# Designing a nanobody against an acyl carrier protein

The target is an acyl carrier protein from Actinomycetes.

Target sequence: MPEVDEIESVVREAVGKALRTTVDDWPVDRPLSEVPDGLFDSLAKLETVGLIERALATGPLAMDDAAAEFGTIASITSWVAGRT

Starting nanobody, numbered sequentially rather than by an antibody scheme: QVQLQESGGGLVQPGGSLRLSCAASGSTSSIYRMGWYRQVPGKERELVATIASGGSTKFADSARGRFTISRGNAKNTVYLQMNNLKPEDTAVYYCWSFSFYFFGDDTWGQGTQVTVSS

This is the structural model for those sequences.
């Protein structure tokens, strides 16, 4: 099973790729809704999930259950951890 | 771009062992996870084992306890040690890698045949 630190690192990489930037300095509890210009939208969330699925070799994750969990890096990390 | 080259397949009797190797070349610094899938004709490819750059591993249930996966320190090489092989392990084994390059990139090797037969 992957460690939580590995999962967080994958989440940060996936979010950063979906946003075309880095989120290495983004606090884990800071709302991703604060990303400028609404860039962390529904499409970015789908792309983020797709990257996480491949990076962790999880198979499909249940995206519809994830809508409430995609508020922060911490909540995405917890959501992924519960499914791996 | 990444290229993958498998080796080590072949014919082995039940209970025997094989070691598969996969060497990655090209743009390898962005590879996050490497490993092995296998495919029996007429069926979908299935995961066998993978290893992340940080060392965490994942195995299919059918491989757990019999197979181990490791990577070489001197090169971008991943090894699959397969012990106590059974006829149902007969398949084409594909090396696979995932990188965060671009928007996520999966690369597949050409495959190496493993045949377990008495």

Every structure and outcome here comes from computer prediction, and none has been measured.

## 1. R33Q/F98H

The binder's Arg33, in CDR1, forms a salt bridge with target Glu6, hydrogen-bonds to the Ala55 backbone and touches Leu56. Its Phe98, in CDR3, rests against the target's helical Leu51, Arg54 and Ala55. Predicted binding is far weaker, and the starting design remains the incumbent. No reliable pose emerges. Losing the positive charge, the nonpolar ring or both could be responsible.

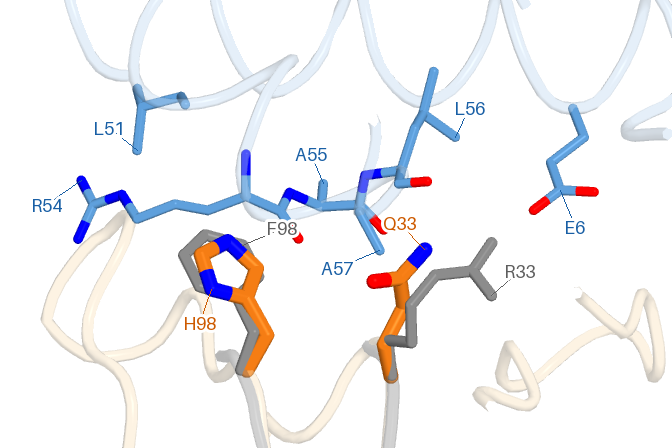
R33Q/F98H overlaid on the earlier pose, with old side chains gray, new ones orange and target residues, including Glu6, Leu51 and Ala55, blue. Only one of the repeated predictions is pictured each time, with dashes for its possible hydrogen bonds; a bond that most other predictions lack is treated as absent in the text.

## 2. K58Y

In the binder's CDR2, Lys58 lies against Ala57 in a target loop. Tyrosine is predicted to destabilize the complex greatly, and is rejected. The binder cannot be placed with confidence, perhaps because a rigid ring fits poorly where a flexible chain lay.

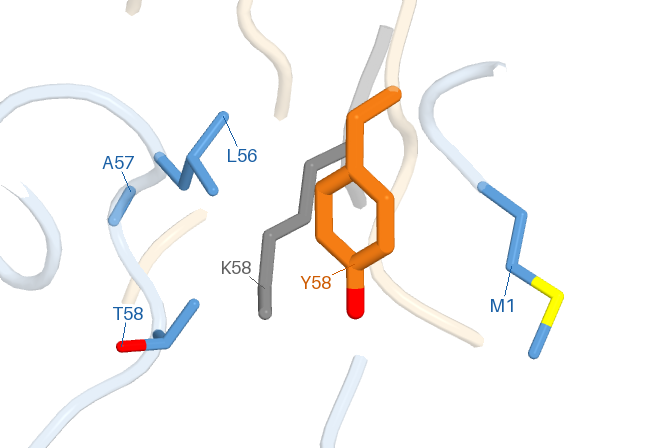
K58Y beside target Leu56, Ala57 and Thr58.

## 3. K58W

Tryptophan now replaces the same lysine next to target Ala57. Predicted binding is again much weaker, so Lys58 stays. The pose is uncertain here too, and the two variants together suggest that this site accommodates aromatic bulk badly.

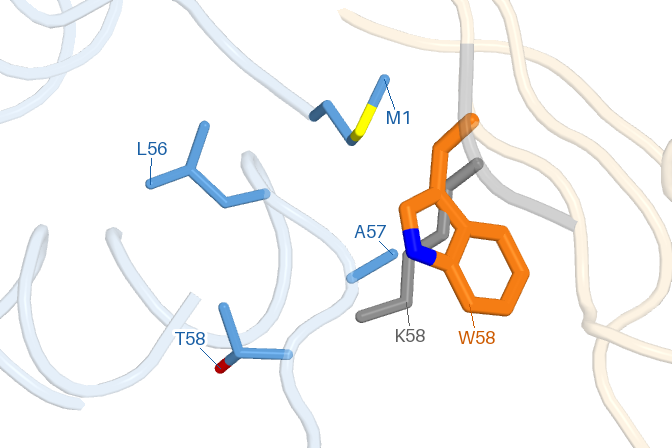
K58W beside target Leu56, Ala57 and Thr58.

## 4. Y101E/G104L

Both changes fall in CDR3, where Tyr101 has no consistent target contact and Gly104 only grazes target Leu51 and Arg54. The pair is predicted to stabilize the complex, and this variant becomes the incumbent.

Glu101 makes no lasting contact either, and Leu104 just brushes target Lys17. Elsewhere, binder Trp96 meets target Arg54, and binder Phe100 trades target Lys17 for Val10. The binder also loses its Ser56 hydrogen bond to target Glu6 and its Phe103 contact with target Arg20. The loop may have settled differently, but neither change can be credited alone.

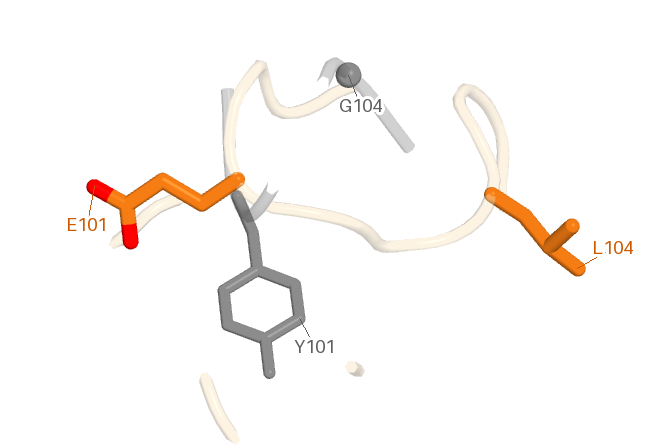
Y101E/G104L with the old binder overlaid on the new pose and no target residue near enough to draw.

## 5. R33H/F100L

In the incumbent, Arg33 hydrogen-bonds to the target's Ala55 backbone and touches Ala57, while Phe100 in CDR3 covers the target's helical Val10, Glu13, Ala14 and Ala55. This variant has far weaker predicted binding and is dropped. It yields no trustworthy pose. Histidine lacks arginine's reach and leucine covers less surface than phenylalanine, so either might be at fault.

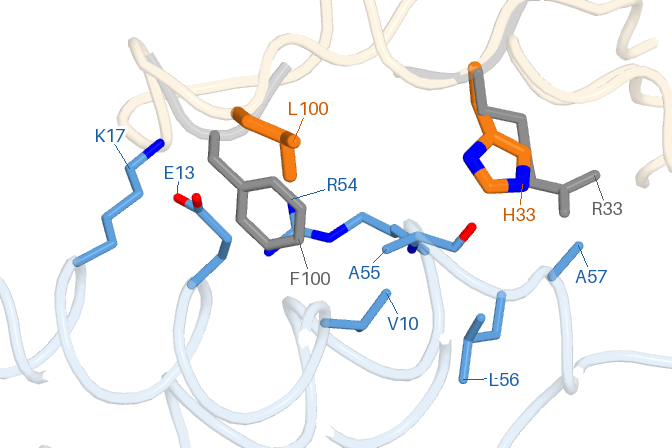
R33H/F100L overlaid on the earlier pose, near target Val10, Glu13, Ala55 and Ala57.

## 6. Y32K

The binder's Tyr32, in CDR1, hydrogen-bonds to target Glu6 and leans on Val10 and Ala55. Lysine is predicted to destabilize the complex severely, so tyrosine stays. No dependable pose is found. Although lysine could in principle pair with the glutamate, it probably cannot replace a ring that packs against nonpolar residues while positioning a hydroxyl.

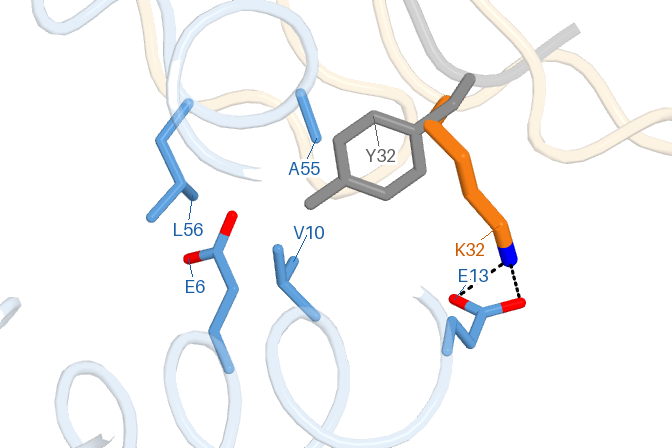
Y32K near target Glu6, Val10 and Ala55.

## 7. Y32M/R33M

These CDR1 changes replace Tyr32, which engages target Glu6, Val10 and Ala55, and Arg33, which engages target Ala55 and Ala57. Predicted binding falls steeply, and the incumbent holds. The binder's placement is unresolved. Methionine offers nonpolar surface but cannot donate either side-chain hydrogen bond, a plausible cost at one or both positions.

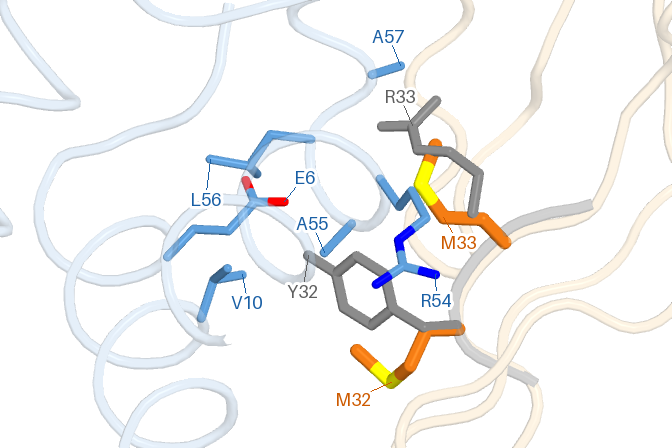
Y32M/R33M overlaid on the earlier pose, near target Glu6, Val10 and Ala55.

## 8. F100W

The binder's Phe100 sits on target Val10, Glu13, Ala14 and Ala55. With tryptophan, predicted binding is stronger, and the change is carried forward.

Trp100 keeps those contacts and extends to target Lys17 and Leu51. Binder Phe103 now also meets Lys17 and Leu51, and binder Ser56 regains its hydrogen bond to target Glu6. This single change suggests that the larger ring better fills the helical surface, which includes the nonpolar stems of charged side chains.

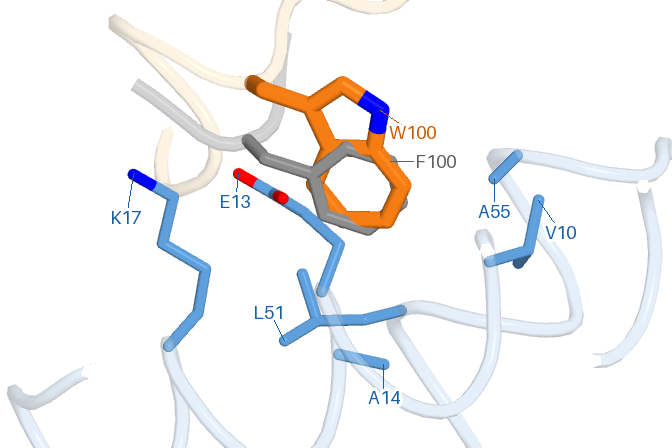
F100W among target Val10, Glu13, Ala14, Lys17, Leu51 and Ala55.

## 9. F102P/D105E

Neither Phe102 nor Asp105, both in CDR3, touches the target consistently. The pair is predicted to destabilize the complex and is not kept.

Pro102 stays out of steady contact, and Glu105 barely reaches target Arg54. Binder Phe103 loses its packing against target Lys17 and Leu51, and its backbone hydrogen bond to Arg54 passes to binder Leu104. Proline's restricted backbone might reshape the loop, though this variant does not separate the changes.

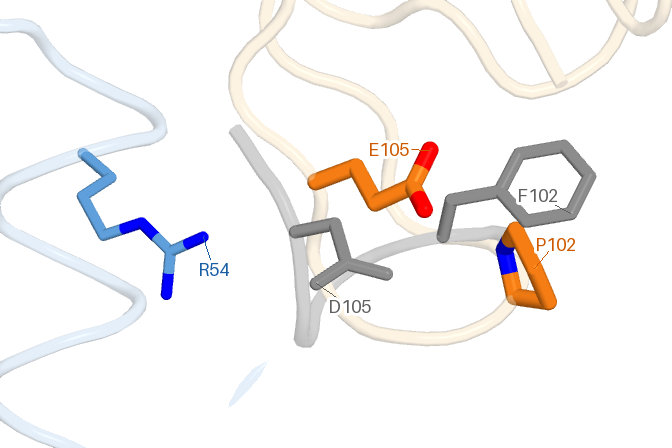
F102P/D105E near target Arg54.

## 10. W96Q/W100H

At the base of CDR3, Trp96 rests on target Arg54, while Trp100 spans the target patch around Val10, Lys17 and Leu51. Predicted binding is much weaker, so both tryptophans remain. No convincing pose results. Both replacements are smaller and more polar, and probably give up useful packing in unknown shares.

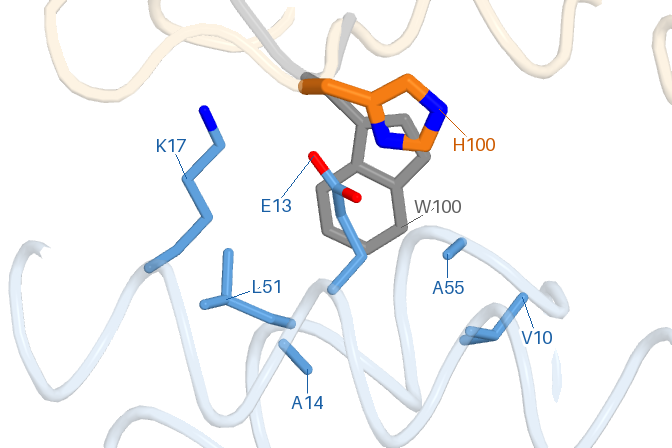
W100H overlaid on the earlier pose, near target Val10, Lys17 and Leu51.

## 11. F103Y/D105E

The binder's Phe103 contacts target Lys17 and Leu51 and bonds through its backbone to Arg54, whereas Asp105 has no regular partner. Predicted binding is essentially unchanged, and the incumbent stays.

Tyr103 loses steady contact, but Glu105 forms a salt bridge with target Lys17. Binder Phe102 picks up target Lys17 and Arg20, and binder Trp100 exchanges packing on Lys17 for a backbone hydrogen bond to it. Gains and losses appear to cancel.

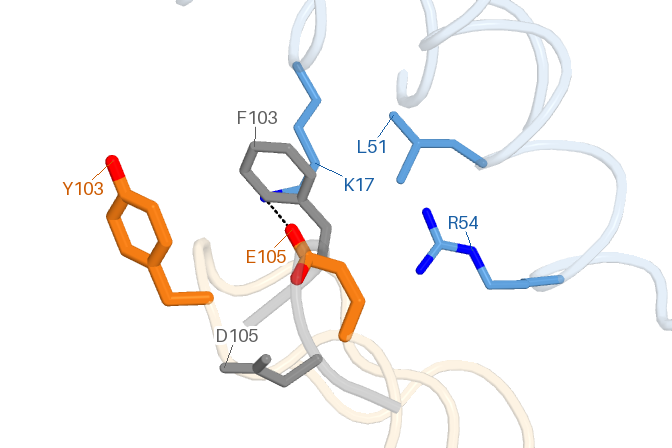
F103Y/D105E with the old binder overlaid on the new pose, near target Lys17, Leu51 and Arg54.

## 12. T50I/W100F

The binder's Thr50, in CDR2, touches target Ala57, and Trp100 covers the helical patch. This variant is predicted to destabilize the complex sharply and is discarded. It has no well-defined pose. Returning to phenylalanine should forfeit the gain from variant 8, but variant 4 held a pose with that ring and differs only at position 50. The bulkier isoleucine therefore probably contributes.

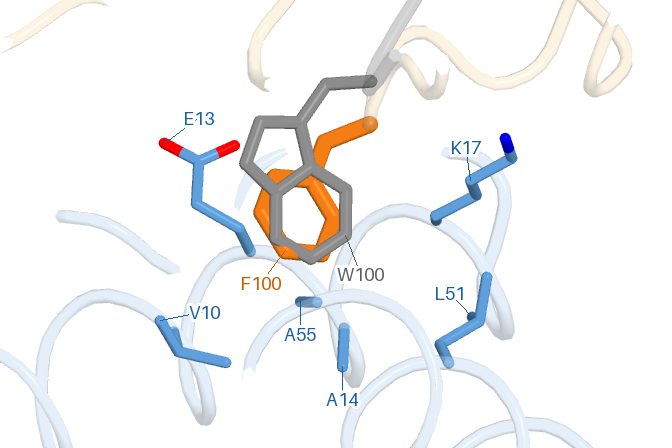
W100F among target Val10, Ala14, Lys17 and Leu51.

## 13. L104G/D105E

In CDR3, Leu104 only skims target Arg54, and Asp105 has no stable contact. Predicted binding strengthens, making this variant the incumbent.

The restored Gly104 forms a backbone hydrogen bond with target Arg54, which Glu105 lightly touches. Binder Trp100 gains a backbone hydrogen bond to target Lys17, and binder Phe103 moves from target Lys17 and Leu51 to Arg20. Glycine's flexibility may help this arrangement, but neither change is tested alone, and variant 4 improved with leucine here.

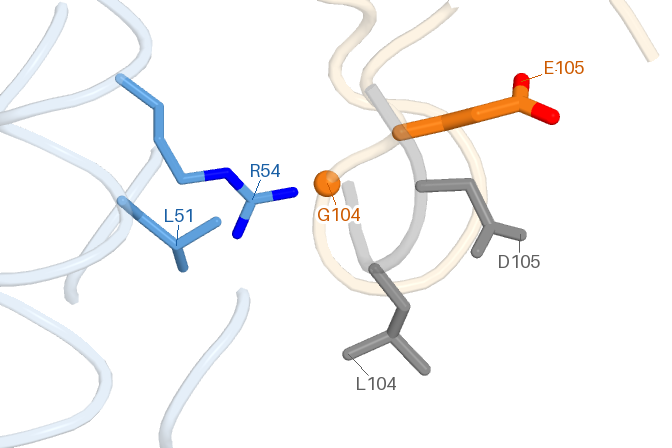
L104G/D105E with the old binder overlaid on the new pose, near target Leu51 and Arg54.

## 14. R33Y

The incumbent's Arg33 forms a salt bridge with target Glu6, bonds to the Ala55 backbone and touches Leu56. Tyrosine makes predicted binding far weaker, so arginine stays. The pose becomes unreliable, as with every earlier replacement here. This isolated change suggests that the site needs arginine's combination of reach, charge and hydrogen-bond donors.

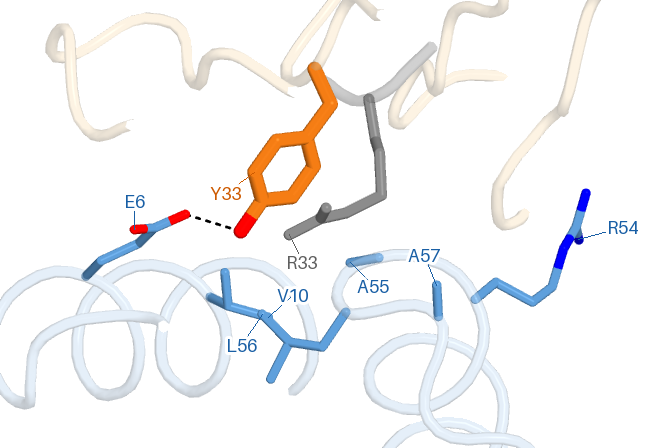
R33Y near target Glu6, Ala55 and Leu56.

## 15. S56N/G104Q

The binder's Ser56, in CDR2, hydrogen-bonds to target Glu6, and its Gly104 backbone bonds to target Arg54. A large destabilization is predicted, and the incumbent is retained.

Asn56 merely grazes target Met1, Pro2 and Glu6, while Gln104 has no steady contact. The binder also loses the Arg33 salt bridge, Trp100's contact with target Leu51 and Phe103's with target Arg20. New packing by binder Arg33, Phe102 and Glu105 apparently cannot compensate. Either larger side chain could have shifted the fit.

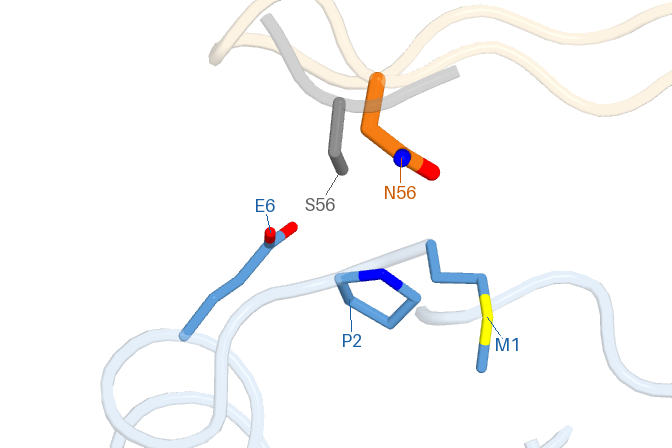
S56N near target Met1, Pro2 and Glu6.

## 16. F98M

The binder's Phe98 lies against target Leu51, Arg54 and Ala55. With methionine, predicted binding is much weaker, and the change is rejected. Met98 retains Arg54 and Ala55 but misses Leu51. A flexible nonpolar chain seems a poor substitute for phenylalanine's broad, flat face.

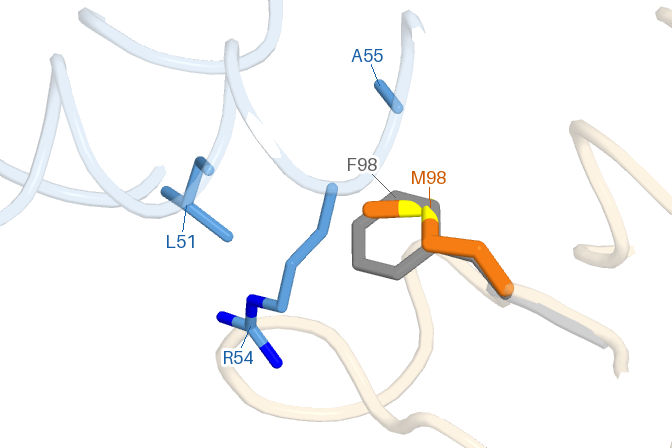
F98M against target Leu51, Arg54 and Ala55.

## 17. S53N/K58T

In CDR2, Ser53 has no consistent target contact and Lys58 rests on target Ala57. Predicted stability stays about level, and the incumbent is kept. Asn53 finds no steady partner, and Thr58 lightly touches target Leu56 and Ala57. Lysine itself thus seems dispensable, which supports bulk as the problem in variants 2 and 3.

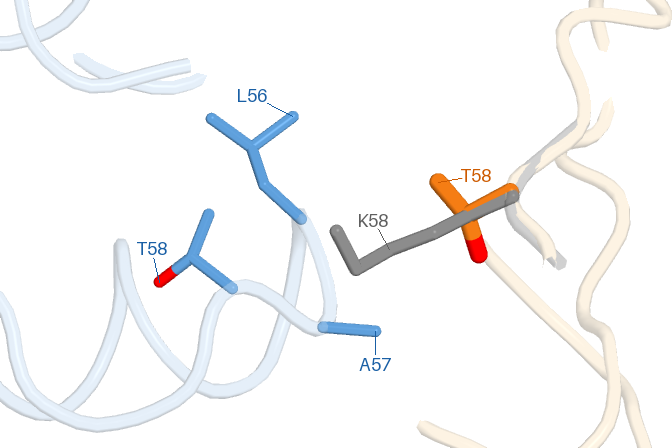
K58T beside target Leu56, Ala57 and Thr58.

## What this target wants from a binder

The best design is variant 13, which differs from the start by F100W/Y101E/D105E. Its predicted binding is far stronger than the starting nanobody's, and its modelled interface is moderately confident.

Final sequence: QVQLQESGGGLVQPGGSLRLSCAASGSTSSIYRMGWYRQVPGKERELVATIASGGSTKFADSARGRFTISRGNAKNTVYLQMNNLKPEDTAVYYCWSFSWEFFGEDTWGQGTQVTVSS

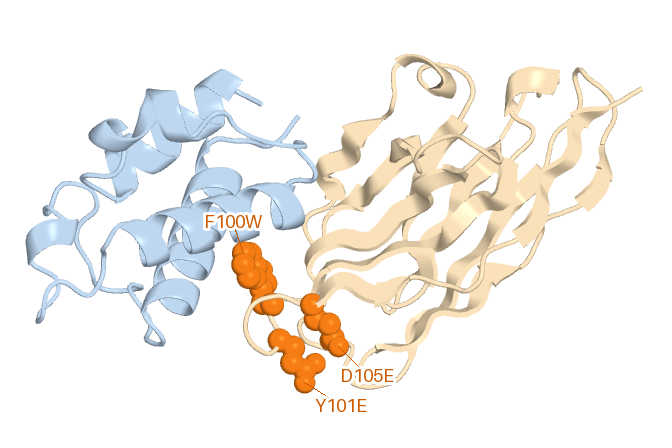
The final complex, with the target pale blue, the binder pale orange and side chains that differ from the start as orange spheres.

The predictions favor aromatic rings on the target's helices: binder Trp100 across Val10, Glu13, Ala14, Lys17, Leu51 and Ala55, and binder Phe98 against Leu51, Arg54 and Ala55. They also favor hydrogen-bond donors around target Glu6, supplied by binder Tyr32, Arg33 and Ser56, with the evidence clearest for the tyrosine and arginine.

Target Arg54 takes a salt bridge from binder Asp106 and a backbone hydrogen bond from binder Gly104, while binder Phe103 rests on target Arg20. Asp106 is never varied, and the individual value of the binder's Glu101, Gly104 and Glu105 remains unknown.

On the binder, the predictions argue against replacing Tyr32 or Arg33, giving up the rings at 98 and 100, and placing aromatic bulk at 58. Isoleucine at 50 and proline at 102 are also suspect, though each appears only alongside another change.